# Antibody Fv contacts with a Bradyrhizobium DUF6894 family protein

The target is a DUF6894 family protein from an unclassified Bradyrhizobium.

Target sequence: MPRYVFRIRQGTYSSDVHVDLADHDAAWHEGAKVCSDLIRDVVEDLKDSPEWRLEVSDEADEPLYLFRLTAETFKKE

Starting Fv, with each chain numbered sequentially: VH: EVKLVESGGGLVAPGGSLKLSCAASGFTRRGIIESWVRQTPEKRLEWVAYILAGGSIKYYPDTVKGRFTISRDNAKNTLYLQMSSLKSEDTAIYYCIRRRGAEIYWGQGTTLTVSS VL: DVLMTQTPLSLPVSLGDQASISCRSSQTLLTSYGDNLLEWYLQKPGQSPKLLIYRASIRQSGVPDRFSGSGSGTDFTLKISRVEAEDLGVYYCFQSAHQPYTFGGGTKLEIK

All structures and binding effects here are computed, not measured, and may be mistaken.

## CDR-H3 and the light-chain loops

Round 1 pairs heavy-chain R99E with light-chain Y101R. Arg99 grazes target Tyr13, while Tyr101 hydrogen-bonds to the backbone of target Asp16. The variant ranks about level with the starting design, which remains the template. Glu99 has no lasting contact and Arg101 only brushes target Ser15, suggesting that the lost bond is dispensable or offset.

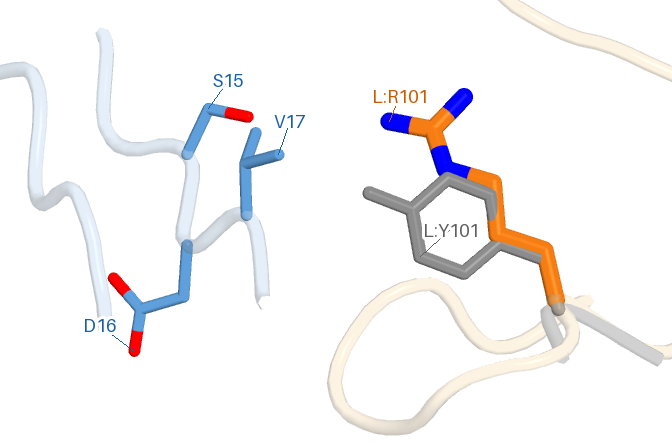
Light-chain Y101R near target Ser15, Asp16 and Val17, with the old side chain gray, the new one orange and target residues blue. Only one of the repeated predictions is pictured each time, with dashes for its possible hydrogen bonds; some don't hold up in repeat predictions, and the text doesn't count them.

Round 2 makes heavy-chain R29K and G101F. Arg29 lies against target Asp41 and salt-bridges target Asp45; Gly101 scarcely reaches target Tyr13. The pair is predicted to stabilize the complex and becomes the template. Lys29 preserves arginine's contacts, while Phe101 covers target Ile8, Arg9, Gln10, Tyr13 and Ser14, and heavy-chain Ala102 also meets that tyrosine. Burying this strand surface probably helps, although neither swap is tested alone.

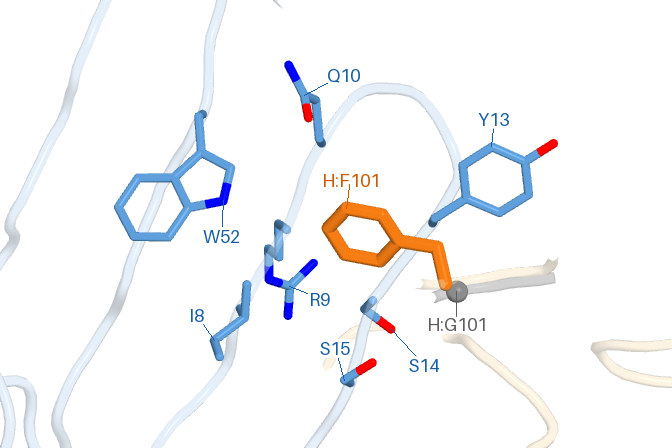
Heavy-chain G101F beside target Ile8, Arg9, Gln10, Tyr13 and Ser14.

Round 3 combines heavy-chain R100T with light-chain R55Q and Q99F. The original residues respectively salt-bridge target Asp45, hydrogen-bond to the target Thr12 backbone and rest on target His18. This design ranks lower than the template. Gln55 keeps the backbone bond, but Thr100 only skims target Tyr13 and Phe99 finds no stable partner. Losing the charge pair or the histidine contact could explain the drop.

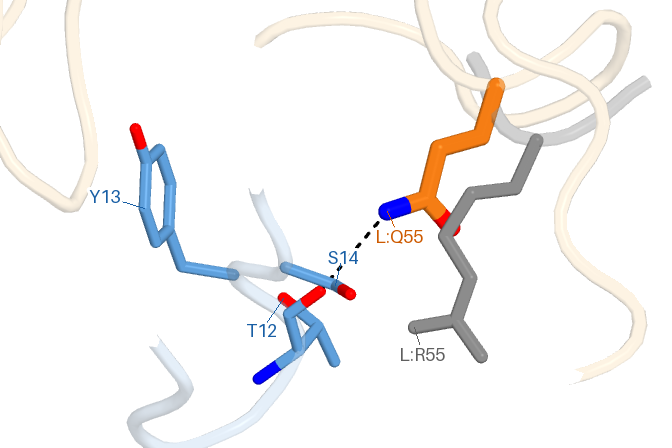
Light-chain R55Q near target Thr12, Tyr13 and Ser14.

## CDR-H2 and the target helix

Round 4 introduces heavy-chain Y50W and G54Y with light-chain Y54W. Tyr50 touches target Val17, the Gly54 backbone hydrogen-bonds to target Asp37, and framework Tyr54 packs against and hydrogen-bonds to target Tyr13. Predicted binding is essentially unchanged, so the template stays. Both tryptophans retain the packing. The new heavy-chain Tyr54 spreads over the helix and bonds to target Asp41, but heavy-chain Arg30 loses its salt bridge to target Asp37, so gains and losses may cancel.

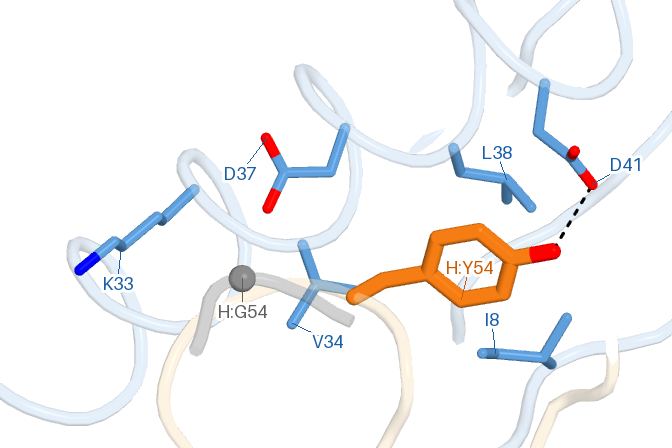
Heavy-chain G54Y among target Ile8, Val34, Asp37, Leu38 and Asp41.

In round 5, heavy-chain A53H and R100Q replace an alanine resting on target Leu38 and the arginine paired with target Asp45. The variant ranks far worse and is dropped. No reliable bound structure emerges, so crowding by histidine and loss of the positive charge are only possible explanations.

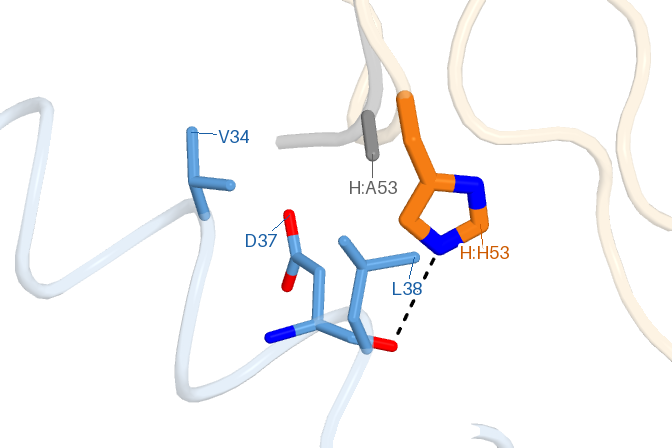
Heavy-chain A53H near target Val34, Asp37 and Leu38.

Round 6 tests heavy-chain S56A and F101S. Ser56 hydrogen-bonds to target Lys33, and Phe101 covers the strand surface around target Tyr13. Together the swaps underperform the template in silico. Ala56 merely brushes target Glu30, and Ser101 trades broad packing for a hydrogen bond to target Gln10, which probably cannot compensate for the missing ring.

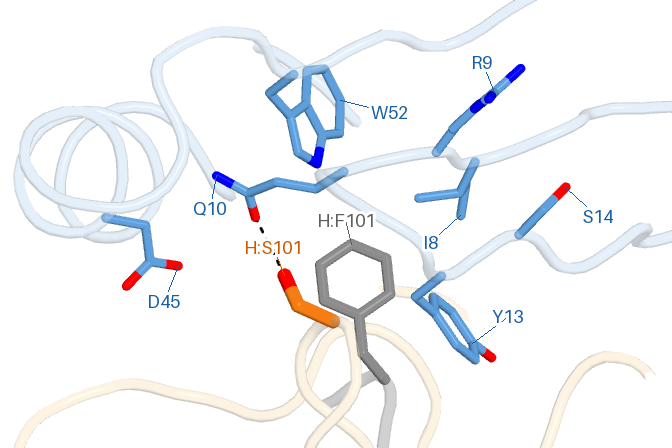
Heavy-chain F101S with target Ile8, Arg9, Gln10, Tyr13 and Ser14.

Round 7 applies heavy-chain G54S and S56K to the residues that hydrogen-bond to target Asp37 and Lys33, respectively. They are predicted to destabilize the complex severely and are discarded. Both new side chains contact target Glu30 and Lys33, while heavy-chain Arg30 and Arg72 lose their salt bridges to target Asp37. The bulkier loop may shift the antibody along the helix.

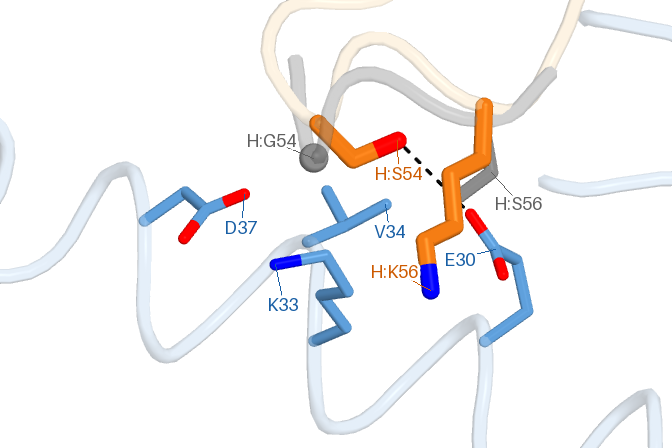
Heavy-chain G54S and S56K beside target Glu30, Lys33, Val34 and Asp37.

Round 8 brings heavy-chain R30I and A53G. Arg30 salt-bridges target Asp37 and bonds to target Asp41 through its backbone; Ala53 sits against target Leu38. The design is predicted to bind more weakly than the template. Ile30 keeps the backbone bond and reaches target Leu38, but cannot pair charges. Gly53 hardly meets the helix and neighbouring contacts disappear, suggesting a looser fit.

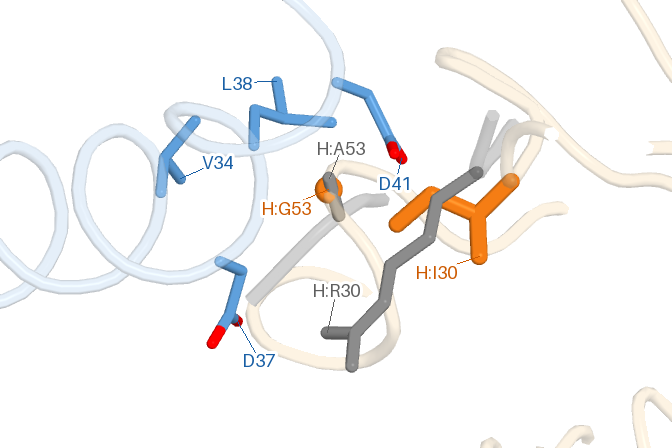
Heavy-chain R30I and A53G along target Val34, Asp37, Leu38 and Asp41.

## The light-chain contacts and CDR-H2

Round 9 changes CDR-L3 with light-chain A97D and Q99R. Ala97 grazes target His18, and Gln99 packs against it. The ranking hardly moves, and the template is retained. Asp97 stays peripheral. Arg99 holds target His18 and salt-bridges target Asp20, but repulsion from nearby target Arg3 may offset the benefit.

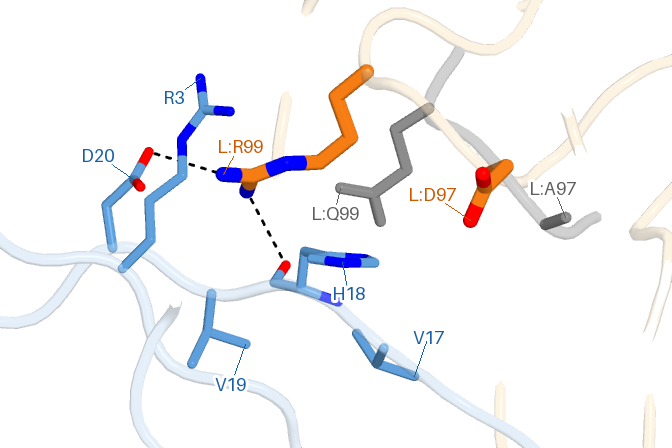
Light-chain Q99R and A97D near target Arg3, His18 and Asp20.

Round 10 couples heavy-chain G54Y with light-chain R55N. Gly54 hydrogen-bonds to target Asp37, and Arg55 to the target Thr12 backbone. The combination ranks worse than the template. Asn55 preserves its bond, while Tyr54 lies on target Asp37 and Leu38. As in round 4, heavy-chain Arg30 loses its salt bridge, now without a tyrosine bond to target Asp41 that might compensate.

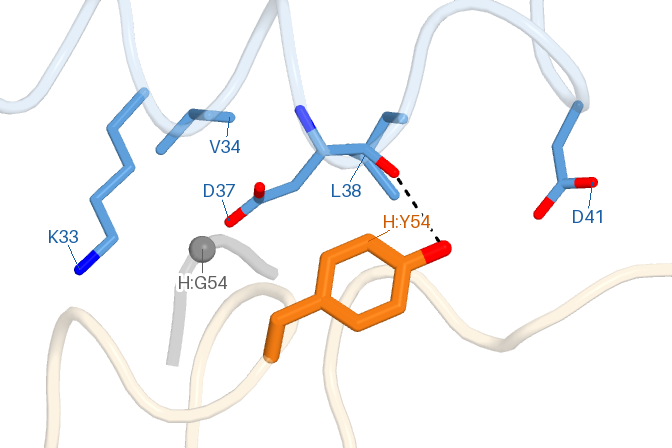
Heavy-chain G54Y beside target Lys33, Val34, Asp37, Leu38 and Asp41.

Round 11 installs histidines through heavy-chain Y50H and light-chain Q99H, where the old residues pack against target Val17 and His18, respectively. The result underperforms in silico and is set aside. Each histidine only skims its partner, so thinner coverage of this strand is a likely cause.

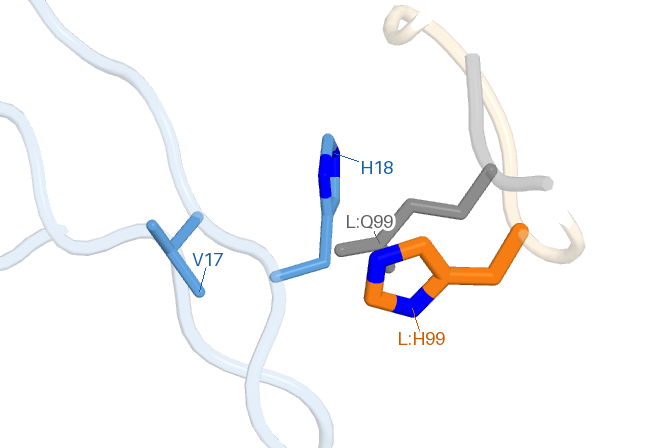
Light-chain Q99H near target Val17 and His18.

## The heavy-chain loops and their neighbours

Round 12 makes heavy-chain E34Q and F101Y. Glu34 has no persistent target contact, whereas Phe101 lies across the strands around target Tyr13. This variant ranks higher and takes over as the template. Tyr101 keeps target Ile8, Gln10 and Tyr13 and adds a hydrogen bond to target Trp52. Gln34 remains out of contact, though removing a negative charge near an acidic target could contribute.

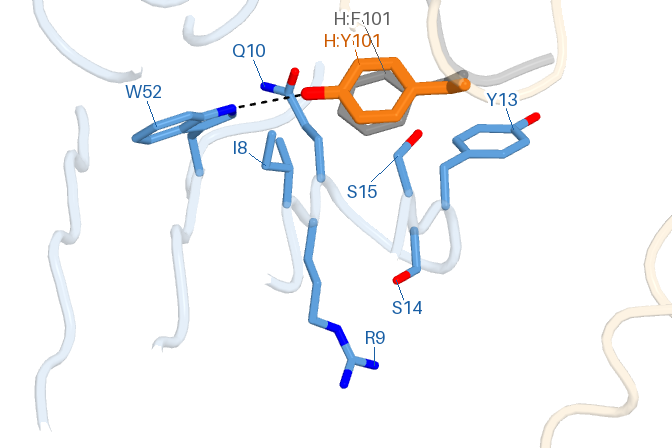
Heavy-chain F101Y among target Ile8, Gln10, Tyr13 and Trp52.

Round 13 tests heavy-chain R30T and R100T. Arg30 salt-bridges target Asp37, and Arg100 now pairs with target Asp41 and Asp45. The swaps are predicted to destabilize the complex and are not kept. Thr30 retains only its backbone bond to target Asp41, and Thr100 grazes target Tyr13. Short, neutral side chains apparently serve this acidic helix poorly.

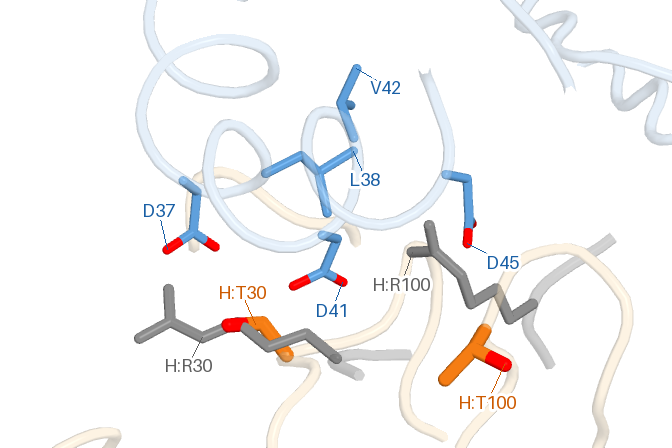
Heavy-chain R30T and R100T facing target Asp37, Asp41 and Asp45.

In round 14, heavy-chain S56Y and R100Q replace the serine now bonded to target Glu30 and the arginine bridging target Asp41 and Asp45. The design ranks far lower than the template. Tyr56 leans on target Lys33 without the hydrogen bond, and Gln100 loses steady contact. Both polar losses plausibly contribute.

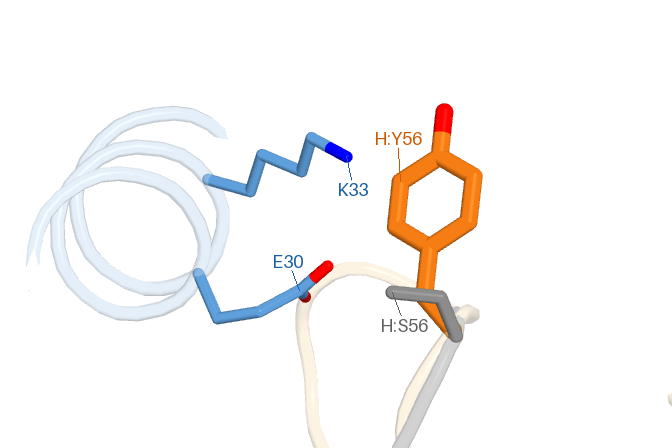
Heavy-chain S56Y near target Glu30 and Lys33.

Round 15 combines heavy-chain R30K and Y101F with light-chain Q99E. Arg30 salt-bridges target Asp37, Tyr101 packs around target Tyr13 and bonds to target Trp52, and Gln99 rests on target His18 and bonds to its backbone. The variant is predicted to bind more tightly and becomes the template. Lys30 keeps the salt bridge and adds packing on target Asp37. Phe101 gives up the hydrogen bond but extends to target Arg9, Ser14 and Ser15, while Glu99 adds a bond to the target His18 side chain. Any of these could underlie the gain.

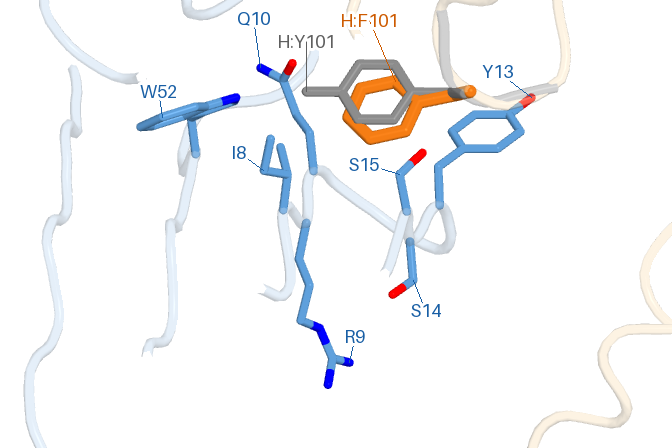
Heavy-chain Y101F with target Ile8, Arg9, Gln10, Tyr13, Ser14, Ser15 and Trp52.

Round 16 introduces heavy-chain Y50F and S56R with light-chain Y54Q. The old residues respectively touch target Val17, hydrogen-bond to target Glu30 and pack against target Tyr13. In silico, this set underperforms the template. Phe50 maintains its contact, but Gln54 nearly loses the tyrosine. Arg56 salt-bridges target Glu30 while approaching target Lys33, so repulsion and reduced aromatic packing may outweigh the new pairing.

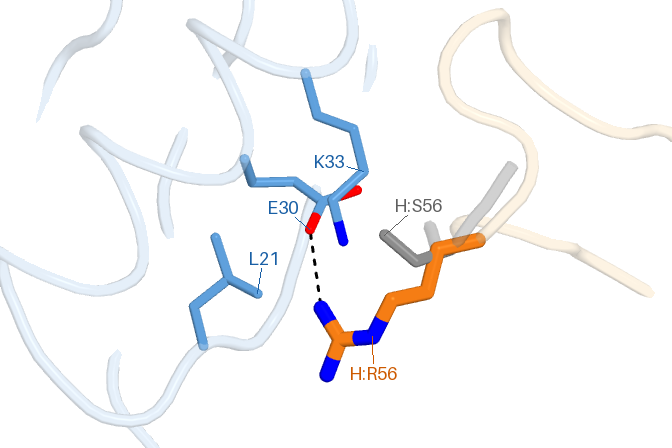
Heavy-chain S56R near target Leu21, Glu30 and Lys33.

## The whole interface

The best design comes from round 15 and carries heavy-chain R29K, R30K, E34Q and G101F with light-chain Q99E. It ranks far higher than the start, with a confidently modelled interface.

Final Fv: VH: EVKLVESGGGLVAPGGSLKLSCAASGFTKKGIIQSWVRQTPEKRLEWVAYILAGGSIKYYPDTVKGRFTISRDNAKNTLYLQMSSLKSEDTAIYYCIRRRFAEIYWGQGTTLTVSS VL: DVLMTQTPLSLPVSLGDQASISCRSSQTLLTSYGDNLLEWYLQKPGQSPKLLIYRASIRQSGVPDRFSGSGSGTDFTLKISRVEAEDLGVYYCFQSAHEPYTFGGGTKLEIK

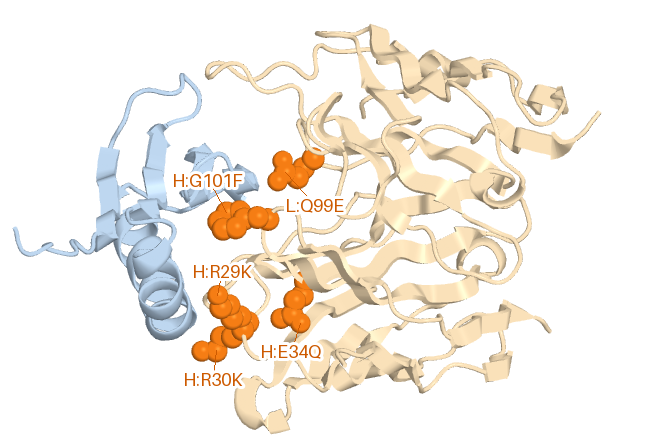
The final complex, with the target pale blue, the binder pale orange and side chains that differ from the start shown as orange spheres.

The predictions favor long, positive side chains at heavy-chain positions 29, 30, 72 and 100, facing the acidic helix around target Asp37, Asp41 and Asp45. They also favor an aromatic ring at heavy-chain 101 over target Ile8 and Tyr13, with light-chain Tyr54 nearby. Heavy-chain Ile32, Tyr50, Leu52 and Ile57 supply hydrophobic packing, and light-chain Glu99 offers a flexible polar partner for target His18.

Where CDR-H2 meets the helix, the predictions favor keeping heavy-chain Ala53, Gly54 and Ser56 small, since no replacement improves the ranking. Because swaps always come in groups, individual preferences remain inferences. The changes to avoid appear to be neutralizing heavy-chain 30 or 100, shrinking heavy-chain 101, placing a ring at light-chain 99, and bringing positive charge close to target Lys33.